# Fitting a minibinder to a helical WXG100 surface

A helical protein surface poses an awkward chemical problem. Most of its backbone hydrogen-bonding groups are already paired, so a binder must work largely with side chains, covering the greasy ones without stranding their charged neighbours away from water. The target here, a WXG100 family type VII secretion target from an Anaerolineae bacterium, presented such a mixture.

Target sequence: MSYEEIKLDYGKAEAMIQSFNAGKQQLEQTNSQMKKIADQLQSGALLGKGGQAFTEAITGSLVPSIDKLTEKFEELAGDVQAAINYMQQADRRAKSKF

The starting minibinder, 63 residues long: MSKSEKIALKILLAFIEYDIDALKKELEKISKSAGGNGEINKLIKKFDQFIEEFTKEAKEIIE

A model of the two together, with the target as the first chain:
Amino acid sequence: MSYEEIKLDYGKAEAMIQSFNAGKQQLEQTNSQMKKIADQLQSGALLGKGGQAFTEAITGSLVPSIDKLTEKFEELAGDVQAAINYMQQADRRAKSKF
Amino acid sequence: MSKSEKIALKILLAFIEYDIDALKKELEKISKSAGGNGEINKLIKKFDQFIEEFTKEAKEIIE
Repeated sequence: MSYEEIKLDYGKAEAMIQSFNAGKQQLEQTNSQMKKIADQLQSGALLGKGGQAFTEAITGSLVPSIDKLTEKFEELAGDVQAAINYMQQADRRAKSKF
Repeated sequence: MSKSEKIALKILLAFIEYDIDALKKELEKISKSAGGNGEINKLIKKFDQFIEEFTKEAKEIIE
């Protein structure tokens, strides 16, 4: 394996970490906006079955599902970091044997 | 839920799917340049699984 091939793999891994972190931040902002919308609807006189079902769909279902996805993106970023650490450790071992 | 409220939820989901699609396009770009790297492929498959699980949950909310 050439040095350029190892460097390319590290650069792609860093780009993946940045992509997962950016996606996480975007989903967190979307969740914050949805919580604000649900709060504004609850502060208004939400009467009747439809308004309650809509607010519950946001706060009880959609927001928690997005939170789960956000956590999974964080997990993926961590998996990429672990792969970087593993590749760096293996590269040092190969060089030290020569 | 009323018809208009179901439409509003679909619009909210469309914004979320736009963000997910943007991330997917970035990952596909990285995957093409990686030329079949096994670790990158595993991460892409894990990402696809998470998106599929989210999509299933989101469809149940709108239904």

Nothing was measured experimentally; all structures and binding effects were computational predictions. A script chose the mutations, and each mutant was built on and compared with the best design so far, called the template.

## 1. F50Y and K59L

Both mutations lay in the binder's second helix. The starting design could not be placed reliably on the target, so the contacts of its F50 and K59 were unknown.

This mutant's predicted binding was stronger than that of the start, and it became the template. Y50 rested against target K72 and L76 and hydrogen-bonded to E75, while L59 made no lasting contact. Tyrosine's hydroxyl plausibly suited this charged patch, although the two mutations were not tested separately.

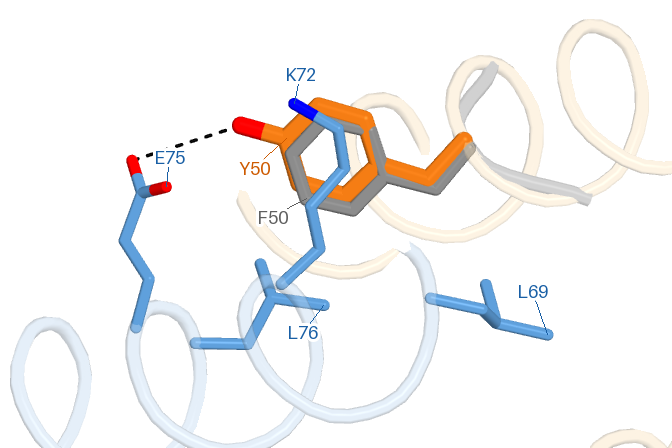
F50Y beside target K72, E75 and L76, with the old side chain gray, the new one orange and target residues blue. Each close-up shows one of several predicted models, with close polar atoms joined by dashes; the text follows the consensus of the predictions, so the two can differ.

## 2. E53Y

Binder E53, in the second helix, had no persistent partner on the target. Relative to the template, E53Y weakened the modelled association and was dropped.

The tyrosine found no partner either. Hydrogen bonds from binder E26 and S33 to target S19 and K12, respectively, disappeared, but the local contacts did not explain why.

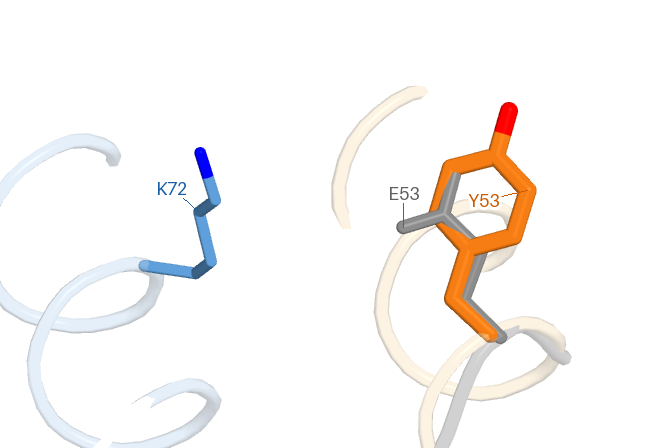
E53Y shown with target K72.

## 3. I61H

Near the end of the second helix, binder I61 leaned on target S61 and L62. I'd call I61H a loser for predicted binding, and the template stood.

The mutant had no dependable placement on the target. Perhaps a rigid, polar ring fitted poorly where the isoleucine had been.

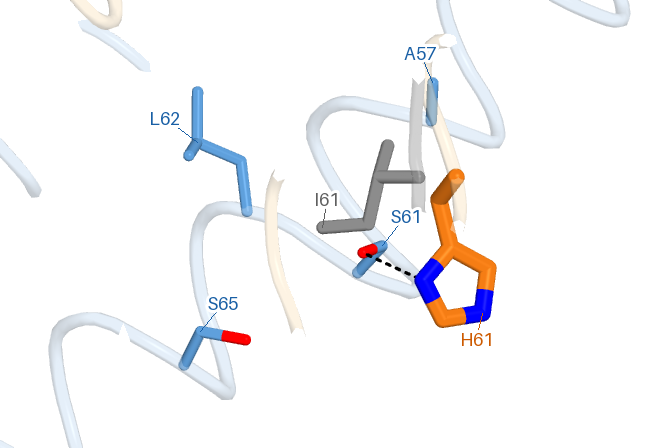
I61H shown with target S61 and L62.

## 4. L27H and Y50F

Binder L27, in the first helix, touched target M16 and F20, while Y50 contacted target K72, E75 and L76. Think of this pair as a large downgrade to computed binding; neither mutation was kept.

No reliable complex emerged. Placing polar histidine against a greasy patch and removing the hydroxyl that bonded to target E75 could each have contributed.

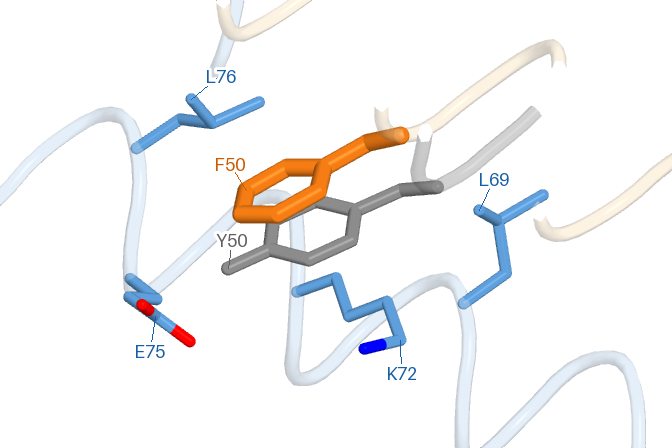
Y50F shown with target K72, E75 and L76.

## 5. I30L

Binder I30, in the first helix, lay against target K12, A15 and M16. With I30L, engagement with the target was expected to be enhanced, and this mutant became the template.

L30 retained target A15 and M16. Binder S31 and I40 gained contacts with target M16 and L8, respectively, and binder A34 formed a backbone hydrogen bond with target D9, although three first-helix residues lost contacts. Leucine branches farther from the backbone than isoleucine, which may have let this end of the helix settle better.

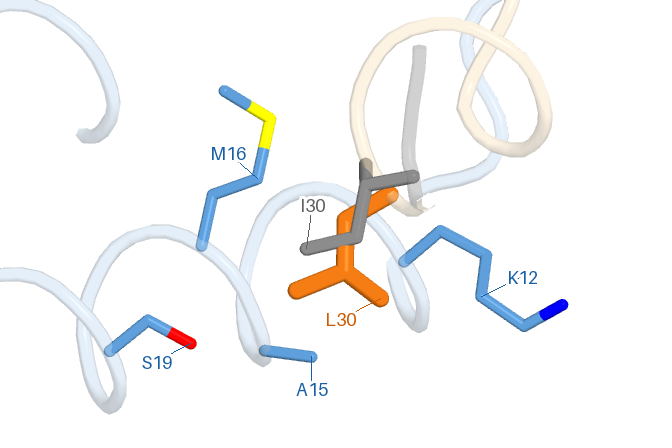
I30L shown with target K12, A15 and M16.

## 6. L12I

Binder L12, in the first helix, only grazed target M34. The L12I mutant's predicted binding was stronger than the template's, so the mutation was carried forward.

I12 brushed both target M34 and L62, and distant binder G36 gained a backbone hydrogen bond with target I6. A small shift in seating was possible, but such light contacts offered no firm explanation.

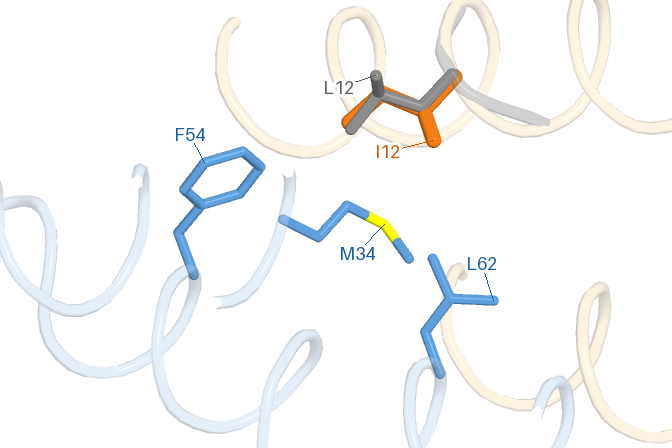
L12I shown with target M34, F54 and L62.

## 7. L23Y

Binder L23, in the first helix, sat against target S19 and F73. L23Y weakened the computed association relative to the template and was discarded.

Tyrosine kept both contacts and added hydrogen bonds to target Q26 and the backbone of G23. However, the binder's loop lost its backbone bonds to target I6 and D9. The larger ring may have gained local contacts at the expense of the overall fit.

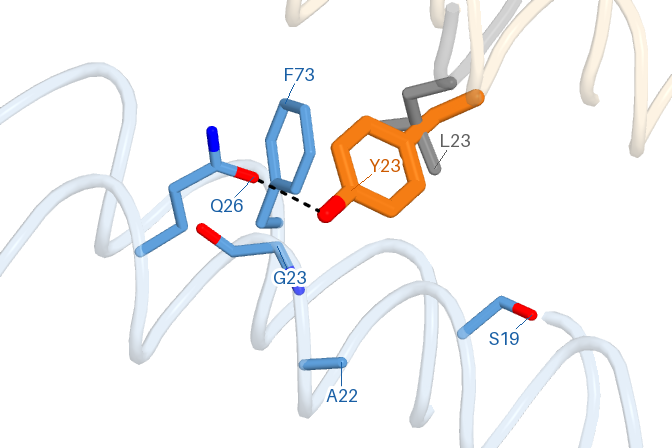
L23Y shown with target S19, G23, Q26 and F73.

## 8. G36L

Binder G36, in the loop between the helices, shared a backbone hydrogen bond with target I6. I'd call G36L neutral for predicted binding, and the template kept its glycine.

Leucine gave up that bond and touched target M87 instead, apparently an even trade.

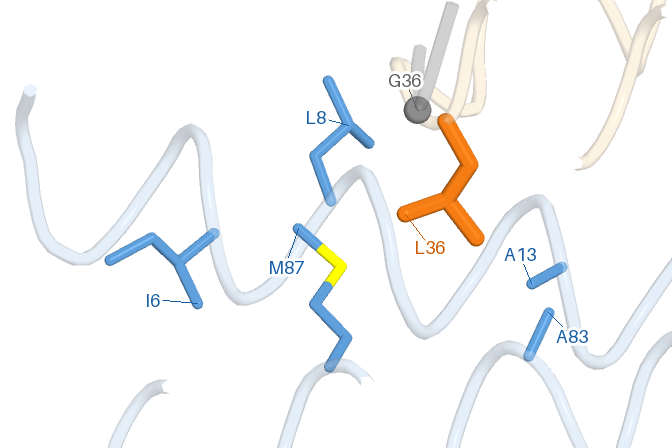
G36L shown with target I6 and M87.

## 9. F47Q and Y50R

Two aromatic residues of the second helix changed together. F47 had covered target F20, F73 and L76, and Y50 had met target K72, E75 and L76. The pair amounted to a severe downgrade in modelled binding and was rejected.

The binder could no longer be positioned with confidence. Exchanging two rings for flexible polar chains probably removed too much packing, though this mutant alone could not apportion the loss.

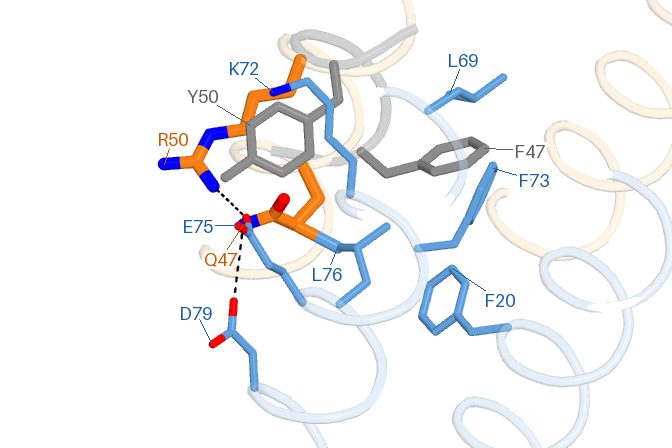
F47Q and Y50R shown with target F20, K72, F73, E75 and L76.

## 10. L43I

Early in the second helix, binder L43 contacted target D79 and V80. Once the binder took on L43I, its predicted engagement was enhanced, giving a new template.

I43 held both partners and also reached target F20 and L76, while binder I16 picked up target L62. Branching nearer the backbone seemed to put the same nonpolar bulk where it could meet more of the hydrophobic patch.

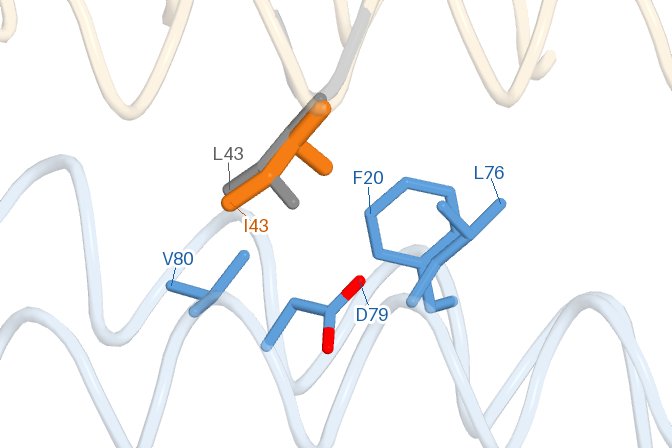
L43I shown with target F20, L76, D79 and V80.

## 11. I61N

Binder I61 still rested on target S61 and L62. The I61N mutant's computed binding was on par with the template's, and isoleucine stayed.

Asparagine touched and hydrogen-bonded to target S61, while target L62 lost contact with both this position and binder L13. A compact amide may have repaid the lost packing in a way that the larger histidine could not.

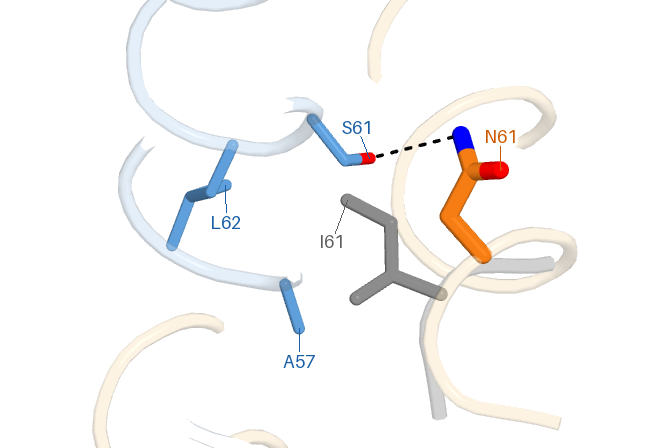
I61N shown with target A57, S61 and L62.

## 12. N37P and I40L

Binder N37, in the loop, touched target I6 and bonded to its backbone; I40, in the second helix, contacted target L8 and M16. Together, the mutations left the predicted association essentially unaltered and were not adopted.

P37 met target M87, and L40 added target V80 to the existing contacts. Binder positions 36 and 37 both lost their backbone bonds to target I6, so new packing may have offset lost hydrogen bonding.

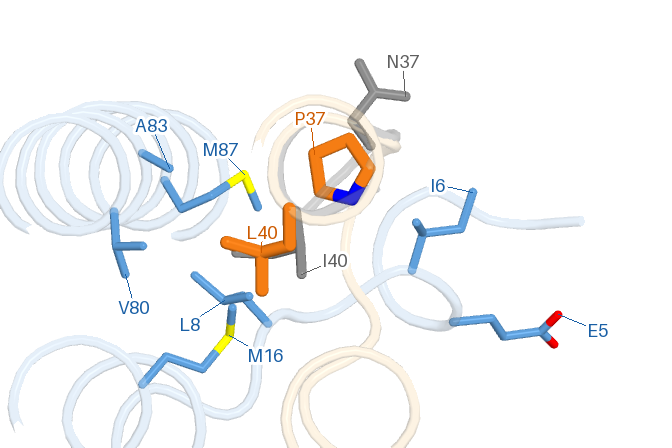
N37P and I40L shown with target I6, L8, M16, V80 and M87.

## 13. A8N and L30I

In the first helix, A8 touched target F54, and L30 by now contacted target K12, A15 and M16. I'd count this pair a loser for modelled binding, and it was set aside.

Both positions kept their partners, but the binder's loop lost backbone bonds to target I6, K7 and D9. This agreed with the earlier preference for leucine at position 30, although polar N8 could also have carried a cost.

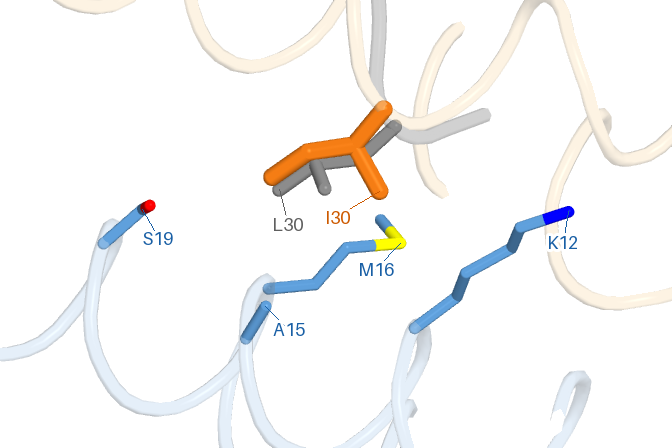
L30I shown with target K12, A15 and M16.

## 14. L23V

This mutation shortened the binder leucine that lay against target S19 and F73. Think of L23V as a downgrade to predicted binding; the template was unchanged.

Valine touched target F20 instead, and the loop again lost backbone bonds. Since both tyrosine and valine fared worse, leucine's intermediate reach probably matched this spot.

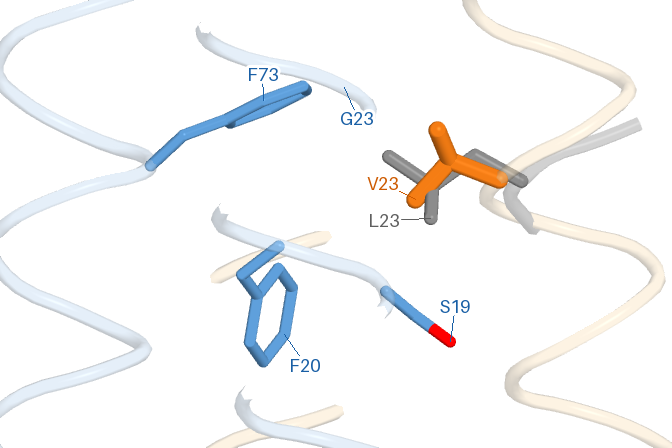
L23V shown with target S19, F20 and F73.

## 15. F47Q

Binder F47, which covered target F20, F73 and L76, was now mutated alone. With F47Q, engagement was expected to be roughly preserved, and the template retained phenylalanine.

Glutamine still met target F20 and L76. New packing along the first helix may have compensated for losing target F73 and some hydrogen bonds around the loop. This tolerance pointed to Y50R, or the combination, as the trouble in mutant 9, although that template had lacked L43I.

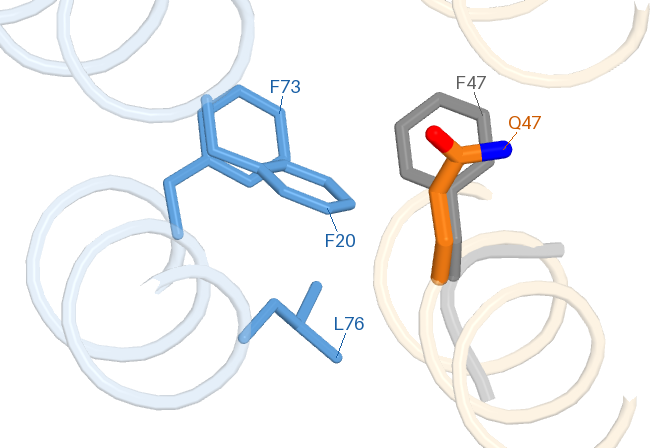
F47Q shown with target F20, F73 and L76.

## 16. S31A

Binder S31, late in the first helix, had no consistent target contact in this template. The S31A mutant's predicted binding was comparable to the template's, and it was not kept.

Alanine touched target M16, while binder N37 stopped packing against target I6. These small changes may have cancelled.

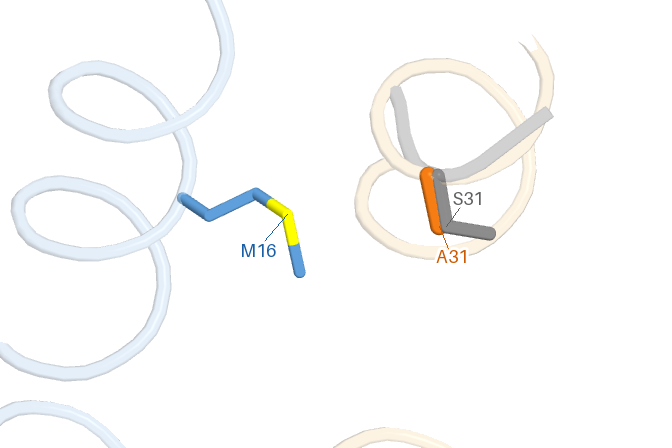
S31A shown with target M16.

## 17. L27F

Binder L27 nestled against target M16 and F20. Relative to the template, L27F greatly weakened the modelled association and was rejected.

Phenylalanine kept both partners and added target S19. Farther away, binder M1 lost target A53, and binder L13 and I16 lost target L62. The ring may have acted as a wedge, shifting the first helix. Poor tolerance of rings here would also fit mutant 4.

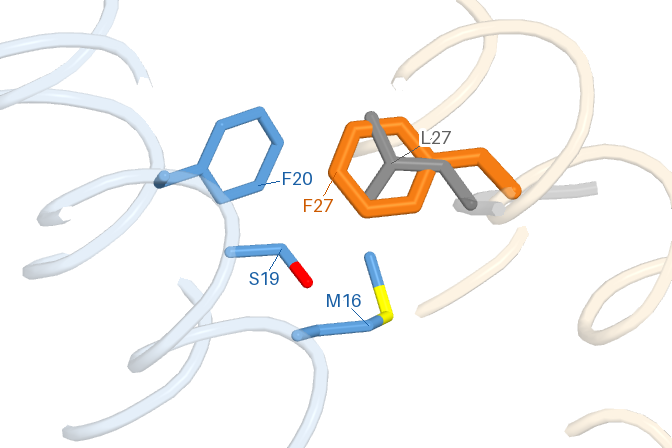
L27F shown with target M16, S19 and F20.

## 18. A8I

Binder A8 offered a small side chain to target F54. I'd call A8I neutral for computed binding, so alanine remained.

Isoleucine met the same ring and gained no partner, while binder S33 and G36 lost hydrogen bonds. The extra bulk apparently had little more to grip.

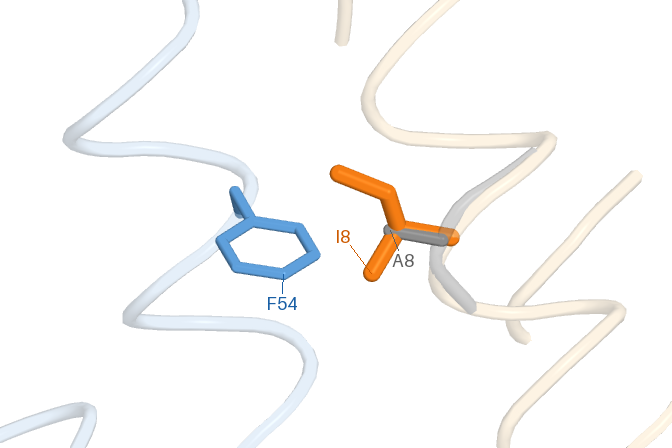
A8I shown with target F54.

## 19. S33A and F47Q

Binder S33, ending the first helix, hydrogen-bonded to target K12, and F47 contacted target F20, F73 and L76. With both mutations, predicted engagement was about preserved, and the template stood.

A33 lay against target K12 without the hydrogen bond, and Q47 kept target F20 and L76. The loop lost backbone bonds to target I6 and K7, perhaps balanced by new packing from binder I20 and L27.

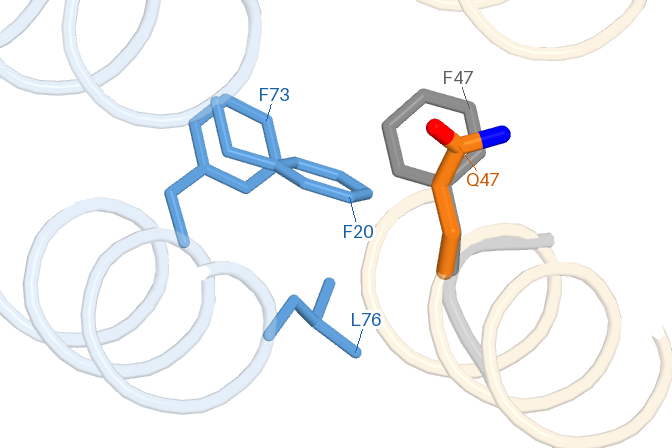
F47Q shown beside target F20, F73 and L76.

## What this target wants from a binder

The best design was mutant 10, carrying L12I, I30L, L43I, F50Y and K59L. Its predicted binding was far better than the start's, and its interface was modelled with confidence.

Final sequence: MSKSEKIALKIILAFIEYDIDALKKELEKLSKSAGGNGEINKIIKKFDQYIEEFTKEALEIIE

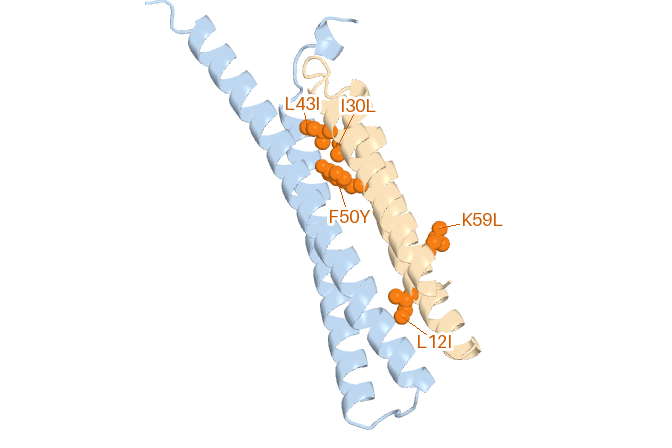
The final complex, with the target pale blue, the binder pale orange and side chains that differ from the start as orange spheres.

The predictions favored a long hydrophobic face with carefully shaped aliphatic side chains. Leucines at binder positions 23, 27 and 30 and isoleucine at 43 covered the patch around target M16, F20, F73 and L76. Isoleucine was also preferred at 12, for unclear reasons. Binder L13, I16 and F54 extended the face over target L62, but were never varied.

At the charged edge, the predictions favored designs with tyrosine at binder position 50, able both to pack and to hydrogen-bond with target E75. Salt bridges, also untested, joined binder K46 to target E75 and D79, and binder E57 to target K68. Binder positions 47 and 61 tolerated glutamine and asparagine, respectively, and individual loop hydrogen bonds could be traded away.

The models disfavored rings at binder position 27, tyrosine or valine at 23, tyrosine at 53, histidine at 61, and both double mutants that removed Y50. Extra bulk was no dependable route to stronger predicted binding: three of the four improvements simply exchanged leucine and isoleucine, changing shape while keeping size.